Interviewer: Which surface of the target does this binder cover?

Designer: The target is a winged helix-turn-helix transcriptional regulator from Nocardioides. The 85-residue minibinder lies across a helix and its neighbouring loops, where exposed tryptophans sit among charged side chains. Every structure and binding change here is computed, not measured.

Interviewer: The target sequence is: MFEVQDVRLDPASRRAWRDDREILLSRKEFDLVLALISKAGSVVTRDELMRDVWNATFWTSSKTIDVHLGWVRRKFGDDTRHPTLITTVRGQGLRFETTAPVNA

The starting binder is: QFTEEEKEDIVEDFVDILKFYLLDRKNGEFEDFFYEEDYKNARLNAKELRKAYHDPKFSSVFRKIREVVKGDDELFEVFEEIINQ

Predicted structure:
């Protein structure tokens, strides 16, 4: 069980929550969040995400990450202009934040 | 050659990308969930999809994708539009 900010993620049951609300994630959405929250506070590169979450060819490269990130942000209610859960680190990858950014 | 599990993964990922393009065509709501940079990156997938469609390595995968999208008229329309661009 991972618990960061108000998000809980259970790898055994493959279930996720924000506060007391269960968040229904697709298989790839869950795997994306798991890869990030298990390394919360650290940047997970796009190459790492493709290796750990996707096993597909060139058409499923970093671009599919961006599609799934949008779906995940929508489902968690994360602000796309000022995200507090998952941030994009330009040119590098994604990070699950350990605390909501202050004045971000 | 892809295993059946690999094919299922690729089909799922491809269908999710089609859903992105469907919402992008409808304009507005989908853009609210992306930073401009992430949105721009997501939009570039169409070229990669067309390349994969013409690669014989993926022929069995695209047969499966076509079967999945035929059950949804909007997804089928987007699929045909992307592939024939």
């Amino acid at each position: 069980m991972f618990e960061v900010q108000d998000v809980r993620l259970d790898p055994a049951s493959r279930r996720a929550w924000r506060d007391d609300r269960e968040i229904l994630l697709s298989r790839k959405e869950f795997d994306l969040v798991l890869a990030l929250i298990s390394k919360a506070g650290s940047v997970v590169t796009r190459d790492e995400l493709m290796r750990d979450v996707w096993n597909a060819t060139f058409w499923t490269s970093s671009k599919t990450i961006d599609v799934h990130l949008g779906w995940v942000r929508r489902k968690f209610g994360d602000d796309t202009r000022h995200p507090t859960l998952i941030t994009t680190v330009r040119g590098q990858g994604l990070r699950f934040e350990t605390t909501a950014p202050v004045n971000a | 050659q892809f295993t059946e599990e690999e094919k299922e993964d690729i089909v799922e990922d491809f269908v999710d990308i089609l859903k992105f393009y469907l919402l992008d065509r409808k304009n507005g709501e989908f853009e609210d969930f992306f930073y401009e940079e992430d949105y721009k990156n997501a939009r570039l997938n169409a070229k990669e999809l067309r390349k994969a469609y013409h690669d014989p390595k993926f022929s069995s995968v695209f047969r499966k994708i076509r079967e999945v999208v035929k059950g949804d008229d909007e997804l089928f329309e987007v699929f045909e539009e992307i592939i024939n661009q």

Each variant is compared with the template, the best design so far. The binder's Phe20, in helix 1, rests on the target's Val67. Does F20H make it stick better?

Designer: No, predicted binding is worse, and no reliable pose emerges. Histidine may be too polar for this spot. The starting design remains the template.

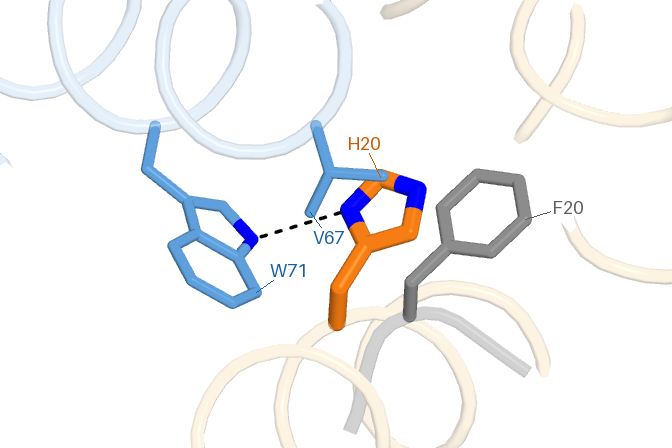
F20H beside the target's Val67 and Trp71, with the old side chain gray, the new one orange and target residues blue. Only one of the repeated predictions is pictured each time, with dashes for its possible hydrogen bonds; the text goes by what most predictions agree on, which may be fewer bonds.

Interviewer: In helix 2, Asp32 grazes the target's Thr80; in helix 3, Asn45 grazes its Lys63 and Thr64. Do D32K and N45L make a weaker binder?

Designer: A stronger one is predicted, in fact, so both stay. Lys32 lies against the target's Asp79 and hydrogen-bonds to Thr80 through its backbone, while Leu45 reaches the target's Trp59. Losing an acid near Asp79 and adding hydrophobic contact could each help.

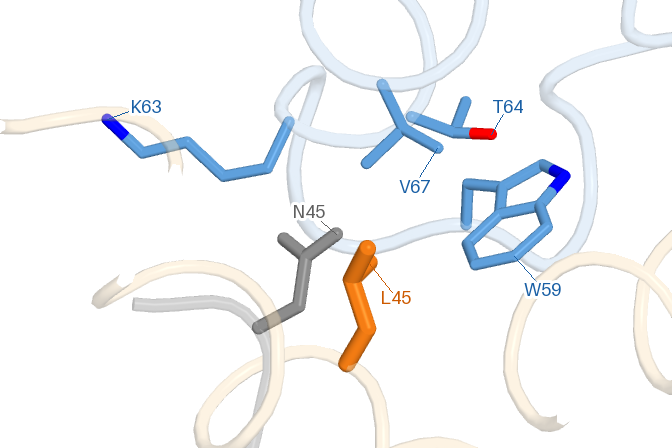
N45L with the target's Trp59, Lys63, Thr64 and Val67.

Interviewer: Asp16 hydrogen-bonds to the target's His68, Phe33 covers its Arg73, Arg74 and Gly77 to Asp79, and Leu49 has no lasting contact. Do D16A, F33Y and L49M make the binder stickier?

Designer: Yes, stickier in the model, and all three are kept. Ala16 loses that bond, Tyr33 covers the same patch and Met49 stays clear. The binder's Asp13 regains a hydrogen bond to the target's Trp54, but no single mutation explains the gain.

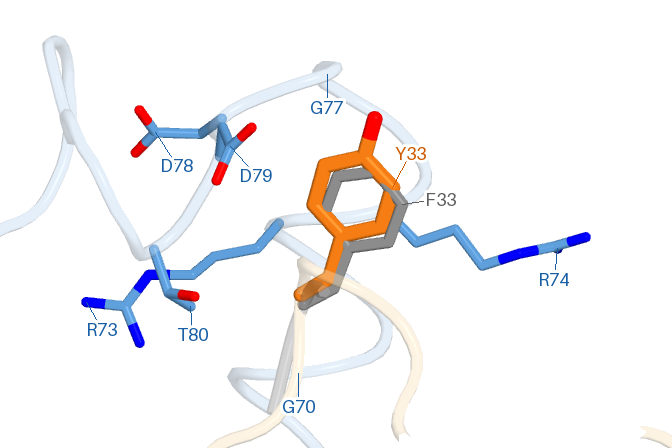
F33Y against the target's Arg73, Arg74 and Gly77 to Thr80.

Interviewer: Lys19 leans on the target's Trp71, and Asn41 on its Lys63. What happens with K19L and N41D?

Designer: Predicted binding deteriorates, so neither is kept. Both contacts persist, but Asp41 sits near the target's like-charged Asp66, and the binder's Glu12 loses hydrogen bonds. Either mutation could be responsible.

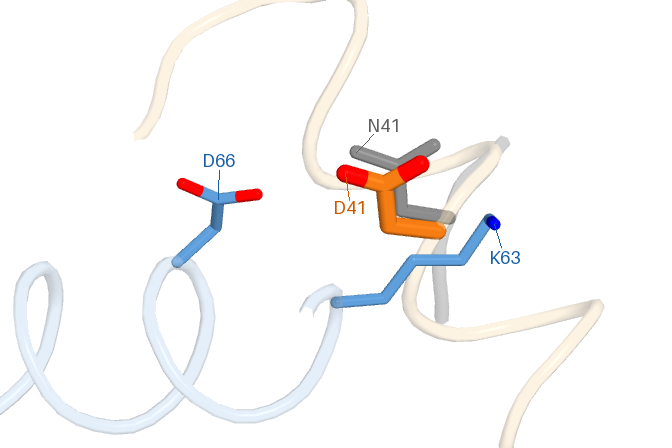
N41D near the target's Lys63 and Asp66.

Interviewer: Asp13 hydrogen-bonds to the target's Trp54, Trp59 and His68, and Leu23 touches its Trp71. Would D13Q with L23F bind better or worse?

Designer: Worse than the template, by prediction. Phe23 adds contact with the target's Arg74, but Gln13 merely rests on Trp59. I suspect the lost bonds, since a short carboxylate suits that cluster of hydrogen-bond donors.

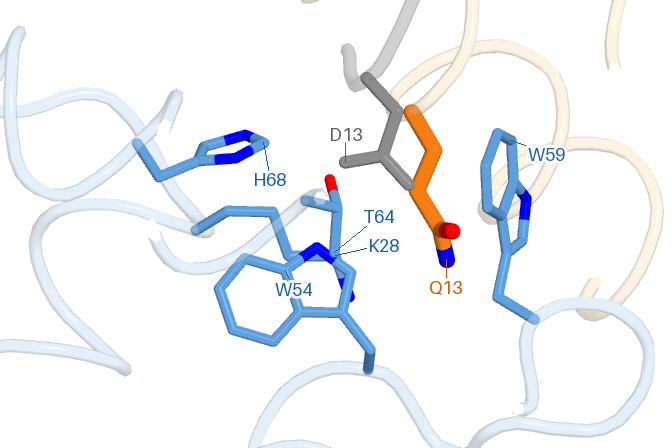
D13Q among the target's Lys28, Trp54, Trp59, Thr64 and His68.

Interviewer: Phe14 sits on the target's Trp59, Leu23 on Trp71 and Asn41 on Lys63. Do F14M, L23Y and N41D improve binding?

Designer: Yes, computed binding improves, giving a new template. Met14 and Tyr23 keep their tryptophan partners, and Asp41 now forms a salt bridge with Lys63. N41D also appeared in a losing variant, so its value remains uncertain.

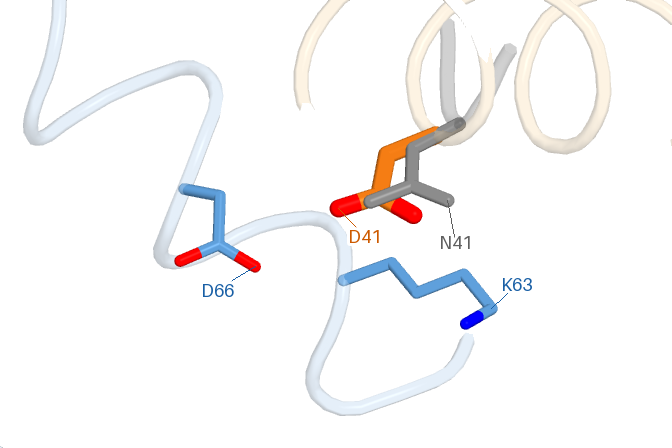
N41D with the target's Lys63 and Asp66.

Interviewer: Asp38, in helix 3, lies near the target's Asp66, acid against acid. Does D38E weaken binding?

Designer: No, it is predicted to strengthen it, and it carries forward. Glu38 still neighbours Asp66, but forms salt bridges with the target's Arg46 and Arg73 and hydrogen-bonds to its Thr88. The extra methylene probably brings the charge within reach of those partners.

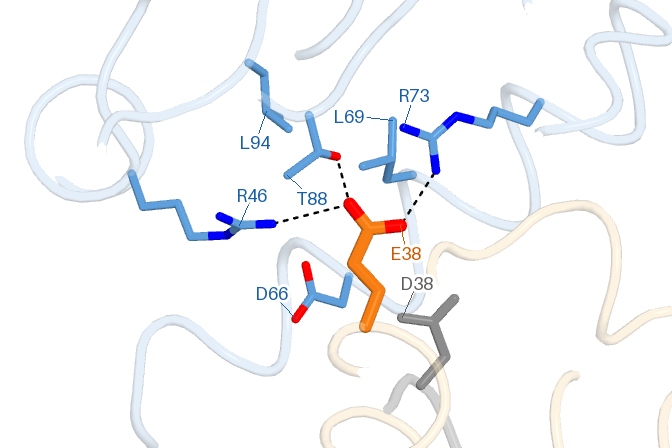
D38E with the target's Arg46, Asp66, Arg73 and Thr88.

Interviewer: Glu38 holds those partners, Leu44 skims the target's Lys63, and the binder's Gly71 is away from the interface. Do E38I, L44W and G71E make it stickier?

Designer: No, less sticky in the model, so they are dropped. Ile38 touches the target's Asp66 and Val67, Trp44 meets its Ser61 and Lys63, and Glu71 finds no partner. The added packing probably cannot replace Glu38's polar bonds.

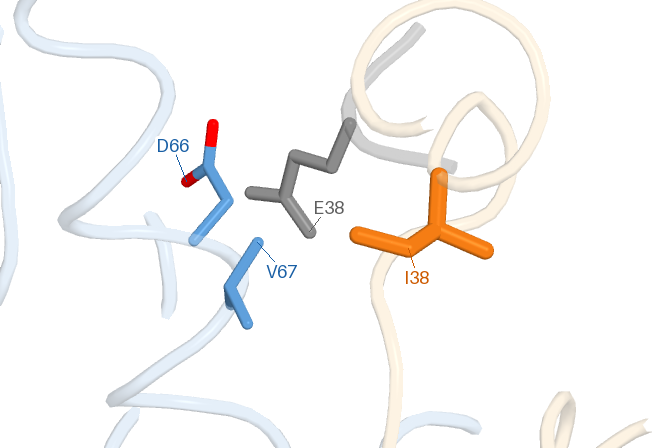
E38I near the target's Asp66 and Val67, with the old binder laid onto the new pose.

Interviewer: Asp9 pairs with the target's Arg27 and touches Lys28, while Tyr35, in a loop, lies on its Arg73, Thr80 and Thr88. What happens with D9S and Y35E?

Designer: Binding probably improves, and both join the template. Ser9 trades the salt bridge for hydrogen bonding to Lys28, while Glu35 only brushes the tyrosine's partners. An acid may suit the nearby Arg73, but the contacts don't clearly explain the gain.

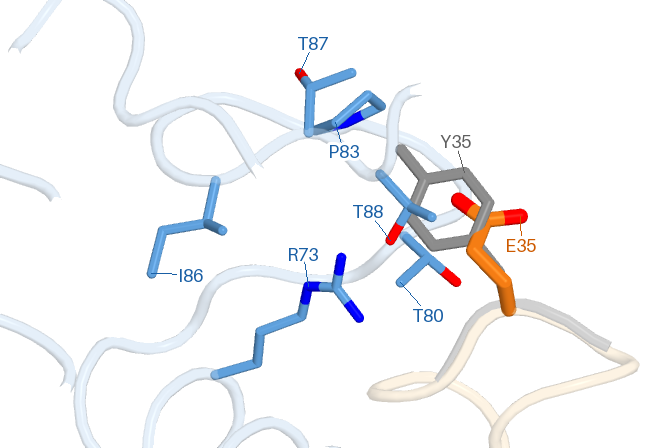
Y35E near the target's Arg73, Thr80 and Thr88.

Interviewer: Ile17 contacts the target's Trp59 and Val67. Would I17V bind better or worse?

Designer: Neither; the prediction is about the same, and the template stands. Val17 loses Val67, but the binder's Leu45 and Met49 settle against Trp59, perhaps compensating.

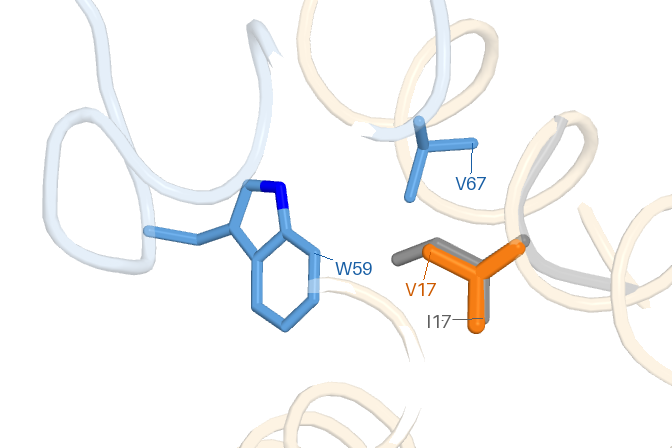
I17V with the target's Trp59 and Val67.

Interviewer: Glu31 has no regular partner, and Leu44 skims the target's Lys63. Do E31S and L44W help it stick?

Designer: No, modelled binding stays roughly where it was, so neither is adopted. Ser31 remains free and Trp44 lies on Lys63. The tryptophan seems tolerated, which points away from it as the cause of the earlier loss.

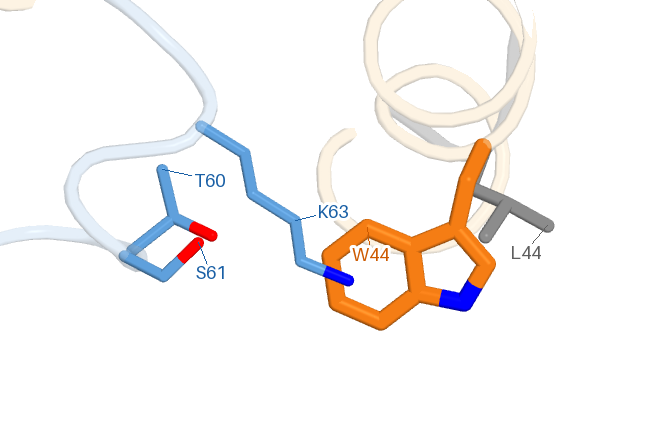
L44W beside the target's Thr60, Ser61 and Lys63.

Interviewer: Neither Glu31 nor Ser59, in the binder's helix 4, stays in touch with the target. Do E31S and S59R make a weaker binder?

Designer: Just an equivalent one, by prediction, leaving the template unchanged. Neither replacement engages the target, which likely explains it.

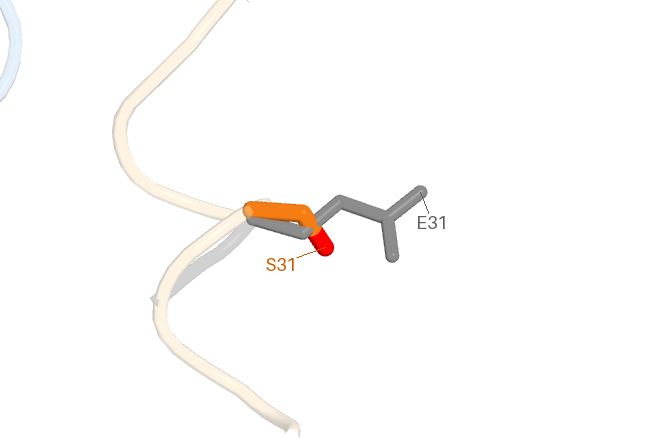
E31S, with no target residue close enough to draw.

Interviewer: Glu12 pairs with the target's Arg27, Lys32 lines its Asp79 to Arg81, and Glu38 bonds to its Arg73 and Thr88. Do E12Q, K32Y and E38H make it stickier?

Designer: No, far less sticky in the model, so all are discarded. Tyr32 keeps the backbone bonds to Thr80, and His38 hydrogen-bonds to the target's Asp66. But Gln12 and His38 both give up salt bridges to arginines, plausibly the main cost.

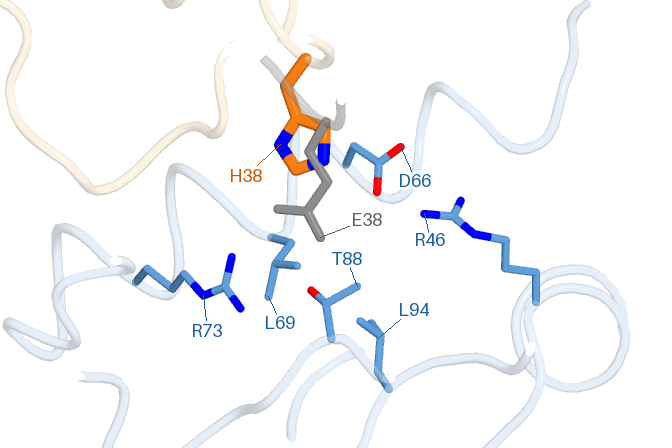
E38H with the target's Arg46, Asp66, Arg73 and Thr88.

Interviewer: Tyr23 rests on the target's Trp71 and hydrogen-bonds to Arg74, while Glu38 grips Arg73 and Thr88. What happens with Y23F and E38T?

Designer: Binding probably deteriorates, and the template holds. Phe23 still packs but lacks the bonding hydroxyl, and Thr38 only touches the target's Asp66 and Val67. The binder's Glu35 takes over Arg73 and Thr88, apparently without making up the loss.

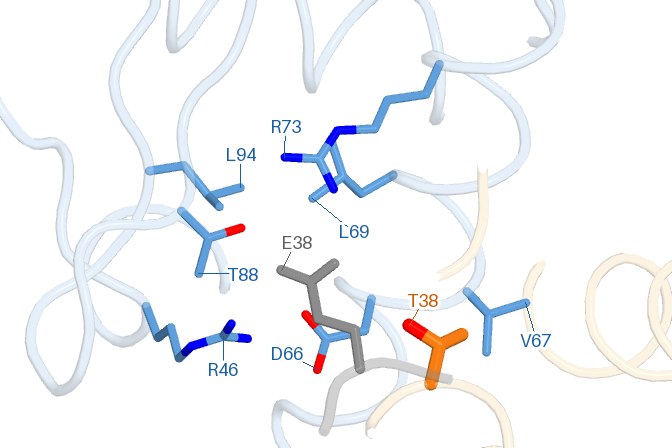
E38T with the target's Asp66, Val67, Arg73 and Thr88.

Interviewer: Glu6 touches the target's Thr57, and Lys32 bonds to its Thr80 between Asp79 and Arg81. Would E6H with K32N bind better or worse?

Designer: About the same, as computed, so neither is kept. His6 still touches Thr57. Asn32 loses the flanking contacts but retains the backbone bonds, suggesting that these matter more than a positive charge.

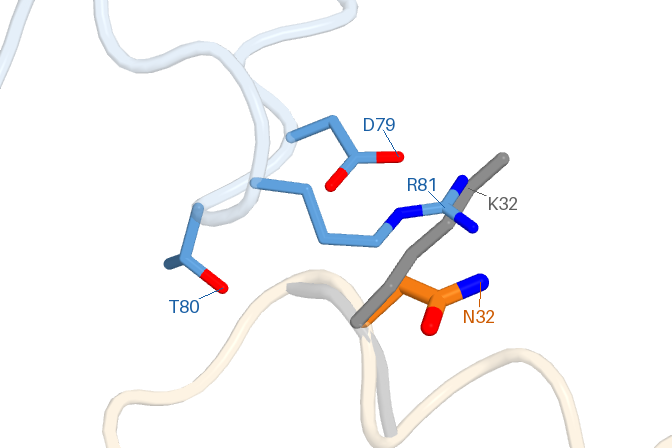
K32N beside the target's Asp79, Thr80 and Arg81.

Interviewer: Glu12 pairs with the target's Arg27, Ala16's backbone bonds to its Trp71, and Tyr33 spans its Arg73, Arg74 and the following loop. Do E12G, A16G and Y33H improve binding?

Designer: No, predicted binding is far worse, with no dependable pose, so they are rejected. The glycines may loosen helix 1, and histidine offers a smaller ring, but these are conjectures.

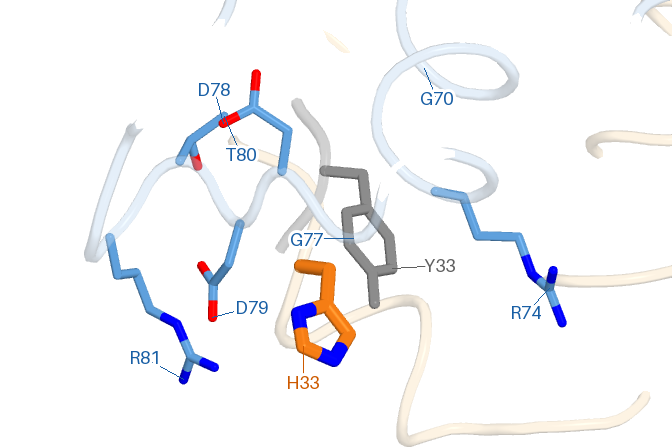
Y33H near the target's Arg74 and Gly77 to Arg81, with the variant laid onto the earlier design's pose.

Interviewer: Which design is best overall?

Designer: The template carrying D9S, F14M, D16A, L23Y, D32K, F33Y, Y35E, D38E, N41D, N45L and L49M. It has a confidently modelled interface and is predicted to bind far better than the start.

Its sequence is: QFTEEEKESIVEDMVAILKFYLYDRKNGEFEKYFEEEEYKDARLLAKEMRKAYHDPKFSSVFRKIREVVKGDDELFEVFEEIINQ

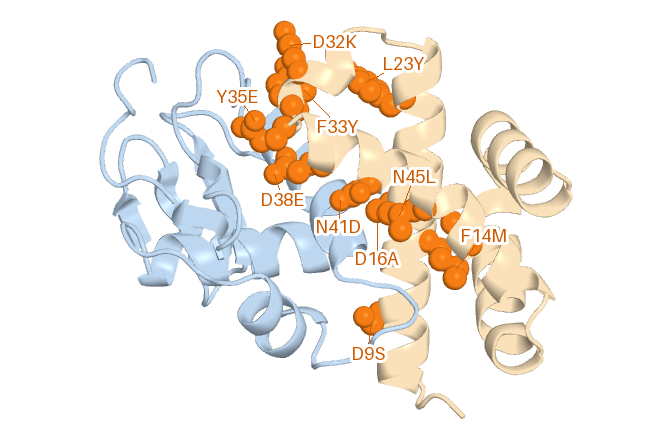
The final complex, with the target pale blue, the binder pale orange and side chains that differ from the start as orange spheres.

Interviewer: What does this target want from a binder?

Designer: The predictions favor acids at binder positions 12, 13 and 38: glutamate facing the target's Arg27, aspartate among its Trp54, Trp59 and His68, and glutamate reaching its Arg73 and Thr88. They favor hydrophobic side chains at 14 and 17 against Trp59, leucine at 45 nearby, and tyrosines at 23 and 33 around Arg74. Position 32 seems to work mainly through its backbone, and 6, 31, 44 and 59 appear permissive.

They discourage histidine at 20, removing those acids, and possibly glycines in helix 1. Most mutations came in groups, so the clearest single-position evidence is for glutamate at 38 and against histidine at 20.